The target is a SIMPL domain-containing protein from Alkalibacillus.

Target sequence: MHEFGYAQEQSNVLNGHRILRVTGKGVIETESDVAQVTLTVVTRDESLSISQSTNAETMDQVIGALLELGLTTEQIKTVSYTIYPQYQYVDGEQQFIGYEVRNSIQVTIYDIGVVGEVVDEAVRNGVNEVSGLSFSVKDPQAVYRLALQEALEDAVLKAMSLTSAMQVSLDPTPIEVNEQGALSDPVTPYTMTLEQSQTLTPIEPGMIEVEANLIAKFHYHS

Starting minibinder sequence: MREMKIYNFSKKFRYEKNGKEGEVEYKLPILAPLDEEEEKIVYEQFLKRGKKDKERELGVEVEAVN

Backbone model:
């Protein structure tokens, strides 16, 4: 048994006051590989039944056209359906003139290069409001984990630079690592949002930055 | 007068595919100010849309569960 080494280990605990605490930052740049867009069909009629049936027929044509482009039913989700009474103001009096039906779908697109074609086809088939275009990554947690790796590498490099200037030896294995924001969700990917459009618009995806931050503690030796 | 409310419409549809029975649920929250008669009209359209959407998704006919 190596029990007598314990007195020497007690000495080393006294030297444990030699602790270096540094921050690390990692940034991953990646191209977006997912787009989401909100497509809205708006119909109006004095009759609620007609406004609603026209909306349903139009939206059915839109969805059918998107499926023919190669989208699947899983890529298309209704996100709101609202019926507004409509009024006009005539000679100081409010007049009811009918119902507006607003039916919105969110379309998720995994081939960024076809976003413009999807929007154009939807508009051609009766979408009259386009909103909420955003770009993201399919697996943001995977990108964030890569950023965490870079943040730790940054912390190690800082610790190495400091101990080199101090002319001491670094134990490069951290004794403690604290992820910043460990009690909250990872940093949301950088997104671009386009305002409402009804025209043929070229759409280009941007680069997304995902950032991770941590604090690392290291031992060093004289 | 009627105020804007959320109508959380939901309907289950049953189907048979490859000799096996199944069930799916179609949900649609609708924000509207509906009276009782208007609610029936909107609900009937919700059922038609739900049936069509689920038949498209599954590739077989579906039937509303009472």
């Amino acid at each position: 048994m190596h029990e007598f080494g314990y007195a020497q280990e007690q000495s080393n605990v006294l030297n444990g006051h030699r602790i270096l605490r540094v921050t690390g930052k990692g940034v991953i740049e990646t191209e977006s590989d997912v787009a989401q867009v909100t497509l809205t069909v708006v119909t109006r009629d004095e009759s609620l039944s007609i406004s609603q049936s026209t909306n349903a027929e139009t939206m059915d044509q839109v969805i059918g056209a998107l499926l023919e482009l190669g989208l699947t039913t899983e890529q298309i989700k209704t996100v709101s359906y609202t019926i507004y009474p409509q009024y006009q103001y005539v000679d100081g009096e409010q007049q009811f003139i009918g119902y507006e039906v607003r039916n919105s779908i969110q379309v998720t697109i995994y081939d960024i290069g076809v976003v413009g074609e999807v929007v154009d086809e939807a508009v051609r088939n009766g979408v009259n409001e386009v909103s909420g275009l955003s770009f993201s990554v399919k697996d943001p947690q995977a990108v964030y984990r890569l950023a965490l790796q870079e943040a730790l590498e940054d912390a190690v490099l800082k610790a190495m630079s400091l101990t080199s200037a101090m002319q001491v030896s670094l134990d490069p294995t951290p004794i403690e690592v604290n992820e910043q924001g460990a009690l909250s969700d990872p940093v949301t990917p950088y997104t671009m949002t386009l305002e409402q459009s009804q025209t043929l618009t070229p759409i280009e995806p941007g680069m997304i930055e995902v950032e991770a931050n941590l604090i690392a503690k290291f031992h060093y030796h004289s | 007068m009627r105020e804007m409310k959320i109508y959380n419409f939901s309907k289950k549809f049953r189907y048979e595919k490859n000799g096996k029975e199944g069930e799916v649920e179609y949900k649609l929250p609708i924000l509207a100010p509906l009276d009782e008669e208007e609610e029936k009209i909107v609900y009937e359209q919700f059922l038609k849309r739900g049936k069509k959407d689920k038949e498209r998704e599954l590739g077989v006919e579906v039937e509303a569960v009472n």

All structures and binding effects described here are predicted by computation rather than measured.

The Leu34→Asp variant is predicted to bind the target better. Leu34, in a binder loop, only grazes target Leu48 and Ile83, and Asp makes no lasting contact. Binder Arg2 and Met4 now reach target Pro85, and binder Pro33 gains a contact with target Ile83 as binder Ile30 loses one. The benefit may therefore be indirect. This variant becomes the current lead.

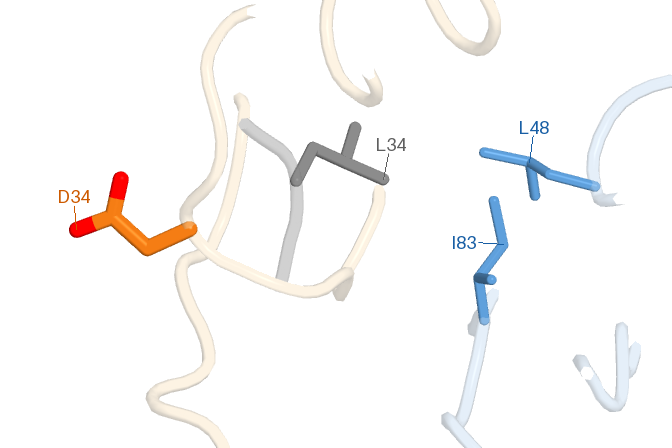
Leu34→Asp beside target Leu48 and Ile83, with the old side chain in gray, the new one in orange and target residues in blue. The close-ups each come from a single predicted structure, whose polar contacts are dashed; a bond that most other predictions lack is treated as absent in the text.

Arg49→Val appears strongly detrimental to predicted binding. From the binder's first helix, Arg49 hydrogen-bonds to target Thr78 and Asn103 and rests against Tyr81. With Val, no reliable complex emerges. A short, β-branched side chain plausibly lacks the reach for this site and suits a helix poorly. The mutation is dropped.

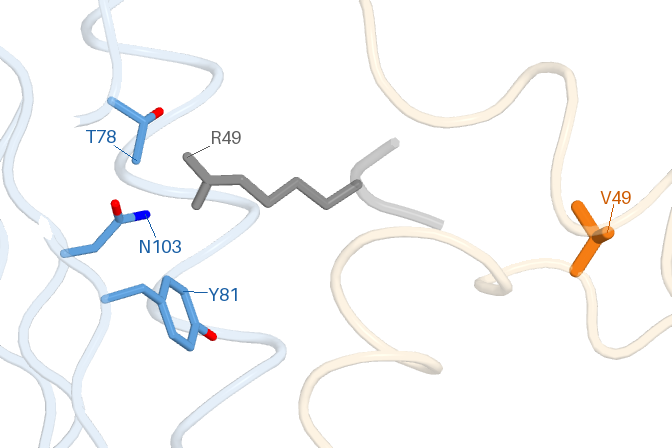
Arg49→Val, superposed on the earlier design's pose, with target Thr78, Tyr81 and Asn103.

Consider Ile30→Val, which is expected to worsen binding greatly. Ile30 lies in the binder's second strand, against target Tyr81. Removing a single carbon leaves the binding mode uncertain, suggesting that this contact, or the binder's own packing, needs the larger side chain. Ile30 stays.

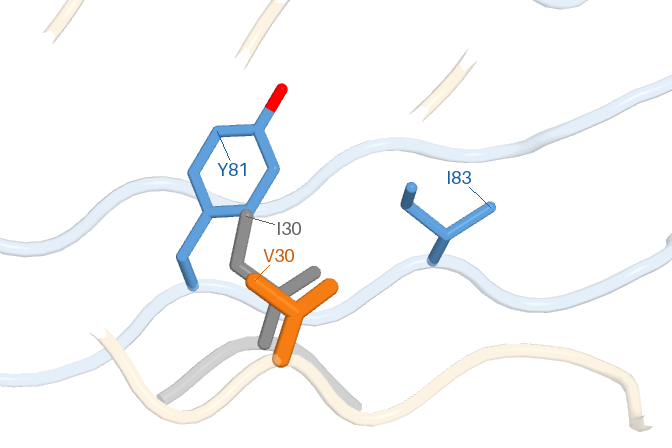
Ile30→Val with target Tyr81 and Ile83.

In the presence of Val42→Ser, modelled binding to the target appears diminished. Val42, in the binder's first helix, makes a hydrophobic contact with target Ile83, whereas Ser hydrogen-bonds to target Gln52. Although binder Ile30 again reaches target Ile83, the polar bond seems a poor exchange for nonpolar contact here. The current lead is unchanged.

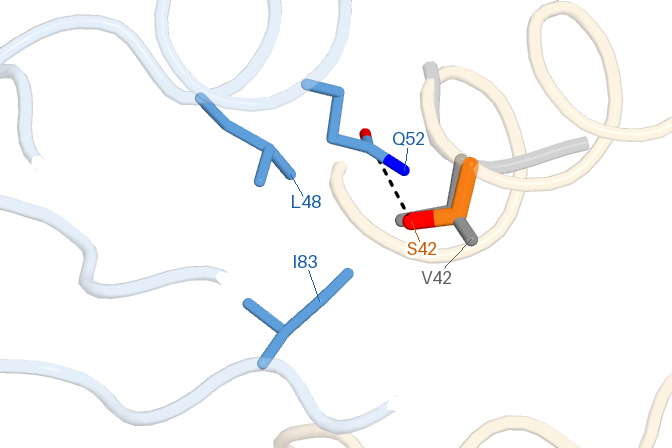
Val42→Ser with target Leu48, Gln52 and Ile83.

The variant combining Ile30→Leu, Ala32→Met and Glu38→Val is predicted to bind far worse. In the current lead, binder Ile30 and Ala32 meet target Tyr81 and Ile83, respectively, while Glu38 in the first helix touches target Leu48 and Tyr99 and hydrogen-bonds to the latter. The variant cannot be placed reliably on the target. Altered branching, crowding by Met or loss of the hydrogen bond could each contribute, and none of the mutations is kept.

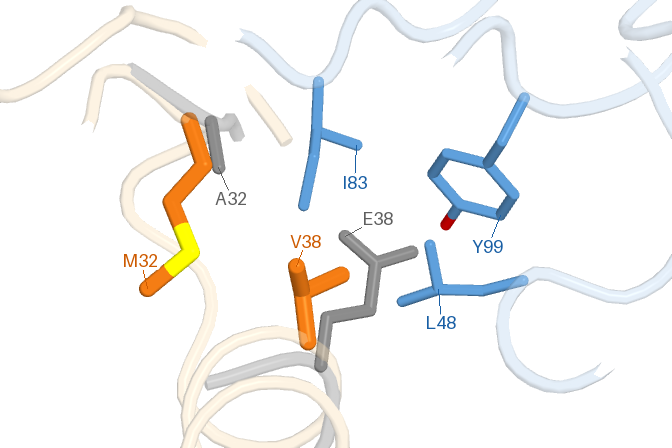
Glu38→Val and Ala32→Met with target Leu48, Ile83 and Tyr99.

Together, Met4→Tyr and Val42→Tyr appear highly detrimental to computed binding. Met4, in the binder's first strand, lies against target Tyr84 and Pro85, and binder Val42 against target Ile83. No dependable bound structure is obtained with the two tyrosines. Either rigid ring may be too bulky for its site, and both are discarded.

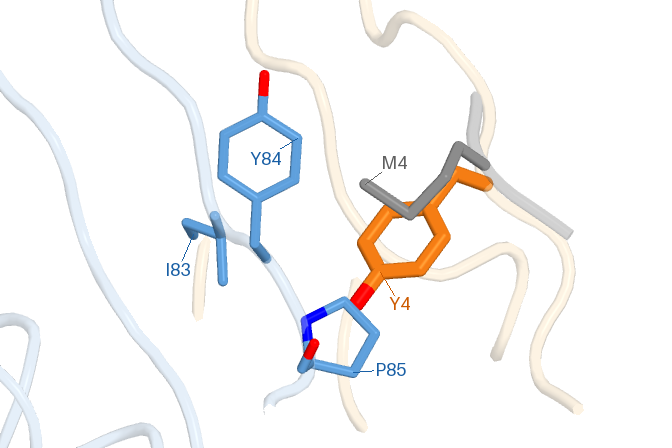
Met4→Tyr, superposed on the earlier design's pose, with target Ile83, Tyr84 and Pro85.

Consider Arg2→Asp, Ile30→Val and Ile41→Lys, which together are predicted to weaken binding sharply. Arg2, in the binder's N-terminal loop, contacts target Pro85 and Tyr87, and Ile41, in its first helix, contacts target Leu48 and Ser49. The variant's placement is uncertain. Since Ile30→Val alone has a similar effect, the result says little about the two charge changes. The current lead stands.

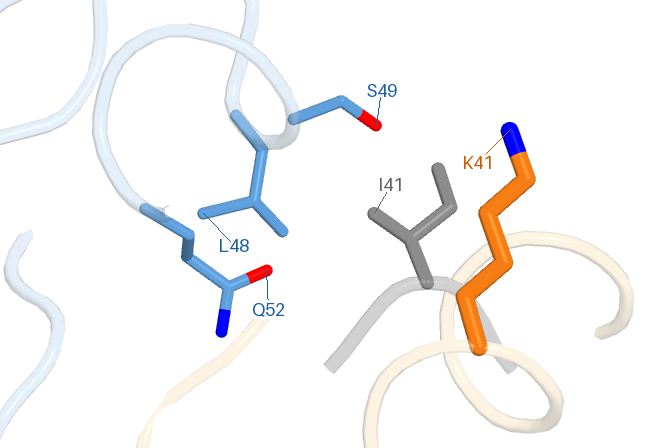
Ile41→Lys with target Leu48, Ser49 and Gln52.

In the presence of Pro33→Asp, predicted binding appears greatly diminished. Pro33, in the binder's second strand, nestles against target Ile83 and Pro85, and no credible complex forms without it. Asp would bring a charge to this nonpolar patch and remove the backbone constraint of proline, either of which could explain the loss. Pro33 is retained.

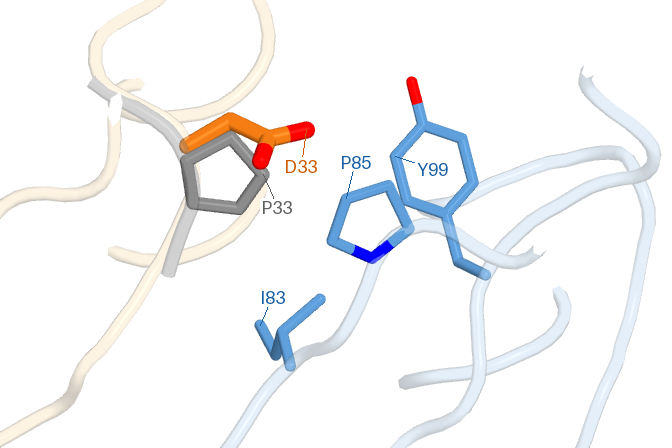
Pro33→Asp, superposed on the earlier design's pose, with target Ile83, Pro85 and Tyr99.

The variant carrying Leu31→Lys and Glu38→Asp is predicted to bind the target better. Binder residue 31 pairs with target Tyr81 and Ile83 through backbone hydrogen bonds. Lys preserves these and the contact with target Thr82, but no longer touches Tyr84. The shorter Asp38 keeps the contacts with target Leu48 and Tyr99, including the hydrogen bond, while binder Arg2 loses its contact with target Pro85. These changes do not explain the gain, nor can it be assigned to one mutation. Both enter the current lead.

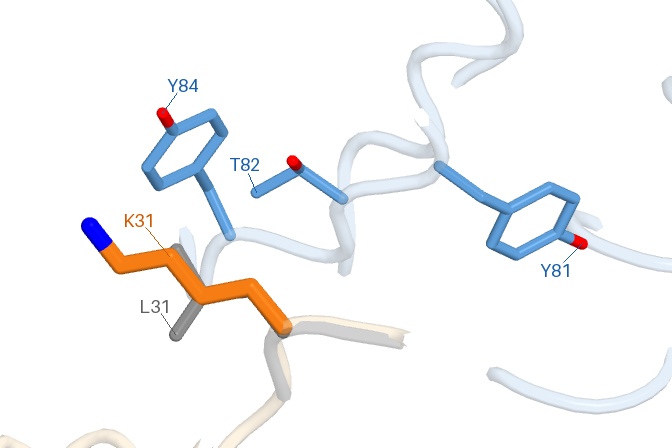
Leu31→Lys with target Tyr81, Thr82 and Tyr84.

Ile41→Leu, Gln45→Asn and Arg49→Gln, all in the binder's first helix, jointly appear beneficial to predicted binding. Leu41 stays against target Leu48 and gives up Ser49, and its backbone hydrogen-bonds to target Gln52. Where Gln45 simply rests on target Gln52, Asn45 adds hydrogen bonds to it and to Tyr81. Gln49 trades contacts with target Thr78 and Tyr81 for one with Ala56, and binder Arg56 ceases to touch target Thr73. The new polar network may account for the improvement, although the three effects are not separated. This variant is now the current lead.

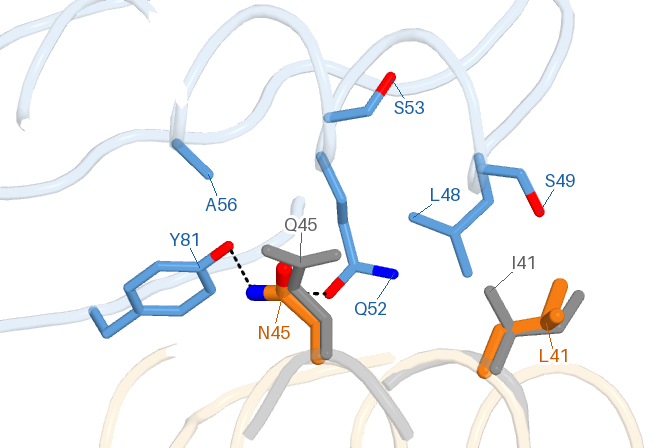
Ile41→Leu and Gln45→Asn with target Leu48, Ser49, Gln52, Ser53, Ala56 and Tyr81.

Consider Leu41→Ile with Gln49→Glu, a pair expected to leave binding about the same. Binder Ile41 touches target Leu48 and Ser49 but lacks the backbone hydrogen bond to Gln52. Binder Glu49 still meets target Ala56, while bringing its negative charge near Asp60. Unless the mutations offset each other, neither the lost bond nor this repulsion seems costly. The pair is not adopted.

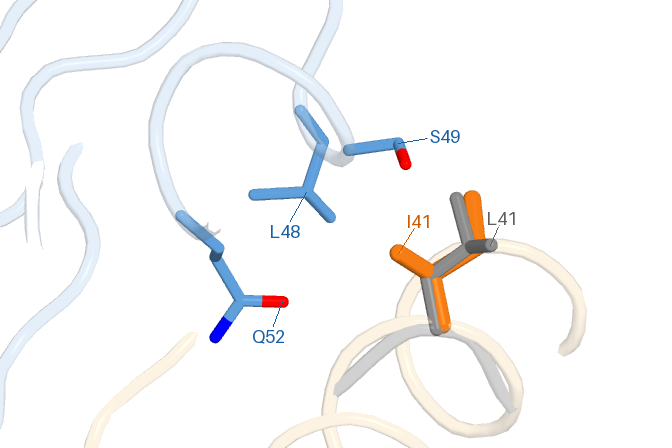
Leu41→Ile with target Leu48, Ser49 and Gln52.

In the presence of Val42→Ile, modelled binding appears essentially unaffected. Ile keeps the contact with target Ile83 and extends to Leu48, while the backbone bond from binder Leu41 to target Gln52 disappears. The site seems to accept either branched hydrophobic residue, and the current lead keeps Val.

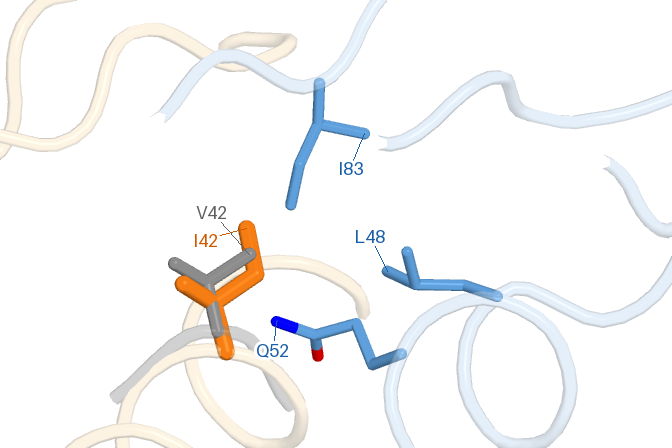
Val42→Ile with target Leu48, Gln52 and Ile83.

The variant with Leu28→Ile, Leu41→Arg and Arg56→Glu is predicted to bind much worse. Leu28, in the binder's second strand, covers target Thr78 and Tyr81. Arg56, in its first helix, forms a salt bridge with target Asp60 and touches Ile63. No trustworthy arrangement is found for the variant. Reversing the charge opposite Asp60 is one plausible cause, but so are reshaping residue 28 and placing a charge against target Leu48. All three mutations are set aside.

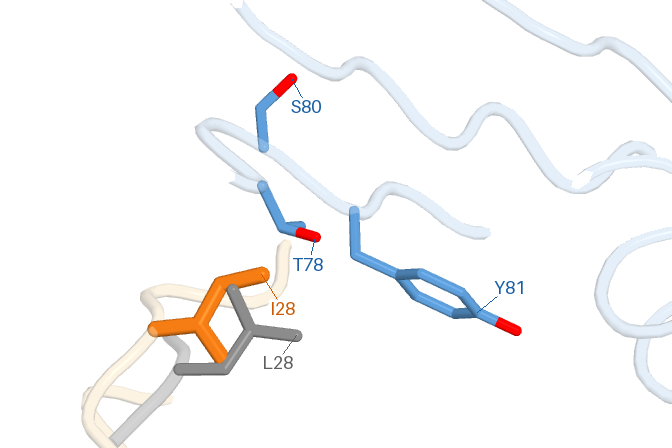
Leu28→Ile with target Thr78, Ser80 and Tyr81.

Asn45→Ser appears severely detrimental to computed binding. Ser still touches target Gln52 but makes neither of the hydrogen bonds that Asn forms with Gln52 and Tyr81. Binder Leu41 also loses its bond to target Gln52, and binder Gln49 its contact with target Ala56, although binder Arg56 regains target Thr73. Ser is probably too short to bridge the target's helix and strand. Asn45 remains.

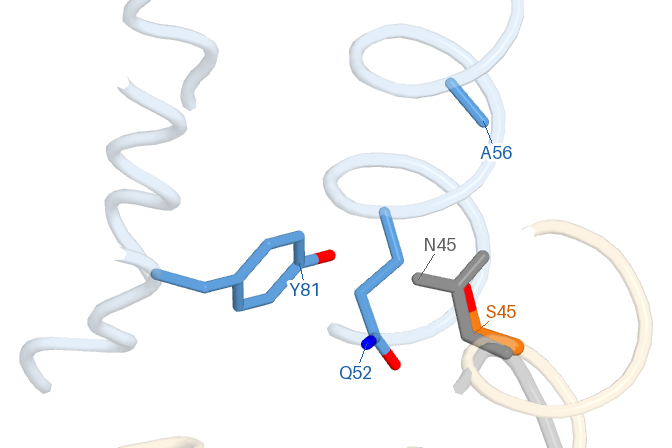
Asn45→Ser with target Gln52, Ala56 and Tyr81.

Consider Arg2→His with Ala32→Glu, which together are expected to worsen binding substantially. In the current lead, binder Arg2 hydrogen-bonds to target Tyr87 through its backbone, and both bonds to and lies against Tyr99. His retains only a hydrogen bond to Tyr87. Binder Met1 loses its contact with target Tyr87 and its backbone bond to Gln94, and binder Leu41 its bond to target Gln52, while binder Arg56 gains target Leu67. Glu32 still meets target Ile83, but puts a charge on a nonpolar surface. Either this mismatch or a loosened N-terminus could be responsible, and neither mutation is carried forward.

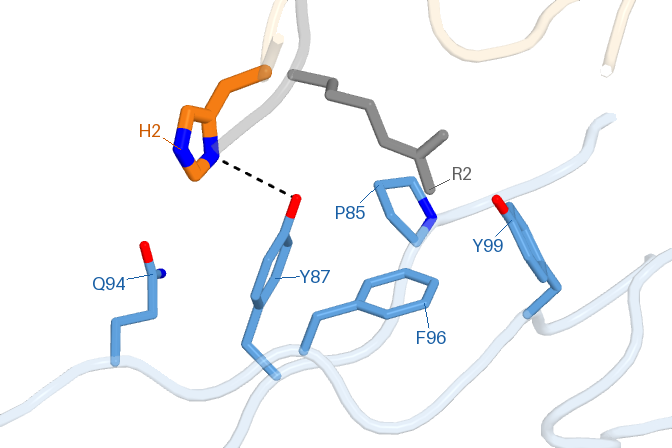
Arg2→His with target Pro85, Tyr87, Gln94, Phe96 and Tyr99.

In the presence of Lys31→Tyr, predicted binding appears largely unchanged. Tyr maintains the backbone hydrogen bonds to target Tyr81 and Ile83 and the contact with Thr82, and additionally reaches Tyr84. This binder position seems to contribute mainly through its backbone. The current lead keeps Lys.

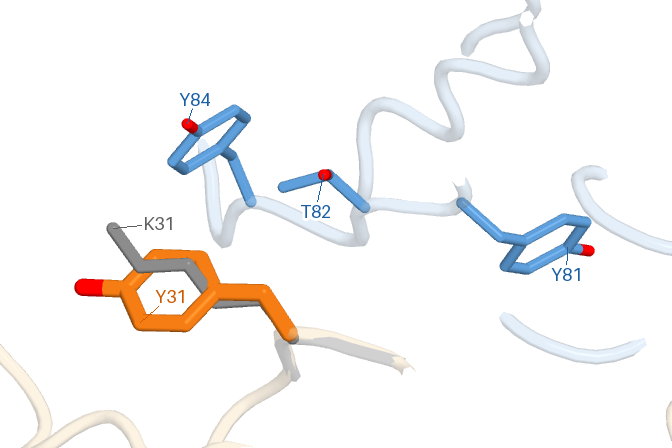
Lys31→Tyr with target Tyr81, Thr82 and Tyr84.

The best design overall carries Leu31→Lys, Leu34→Asp, Glu38→Asp, Ile41→Leu, Gln45→Asn and Arg49→Gln. It is predicted to bind far better than the starting design, and its interface is modelled with confidence.

Final sequence: MREMKIYNFSKKFRYEKNGKEGEVEYKLPIKAPDDEEDEKLVYENFLKQGKKDKERELGVEVEAVN

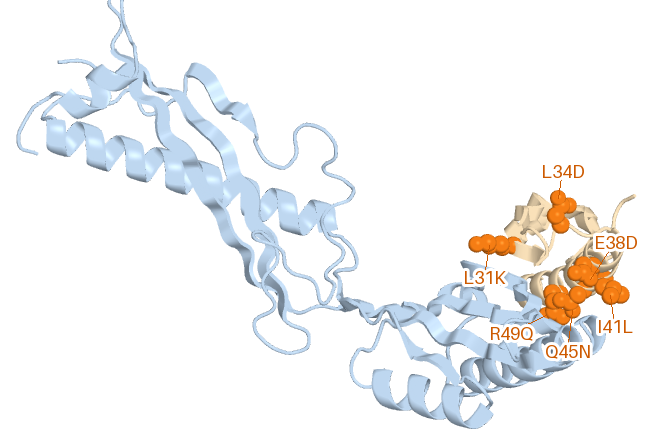
The whole final complex, with the target in pale blue, the binder in pale orange and side chains that differ from the start as orange spheres.

The predictions favor a binder that pairs with the target strand at Tyr81 and Ile83 through the backbone of residue 31, where several side chains are tolerated. Close-fitting nonpolar residues cover this strand: binder Ile30 on target Tyr81, Pro33 on target Ile83 and Pro85, and Val or Ile at binder position 42 on target Ile83. Along the binder helix, the predictions favor Leu or Ile at 41 against target Leu48, Asn45 bridging target Gln52 and Tyr81, and a long polar side chain at 49. In the binder loop, Asp34 is preferred to Leu.

The favored design also keeps binder Arg2 and an acidic residue 38 bonded to target Tyr99, Arg56 opposite target Asp60, and Met4, Leu28 and Ala32 against the target strand, although these positions are varied only in combination. The predictions argue most directly against Val at binder positions 30 and 49, Asp at 33, and Ser at 42 or 45.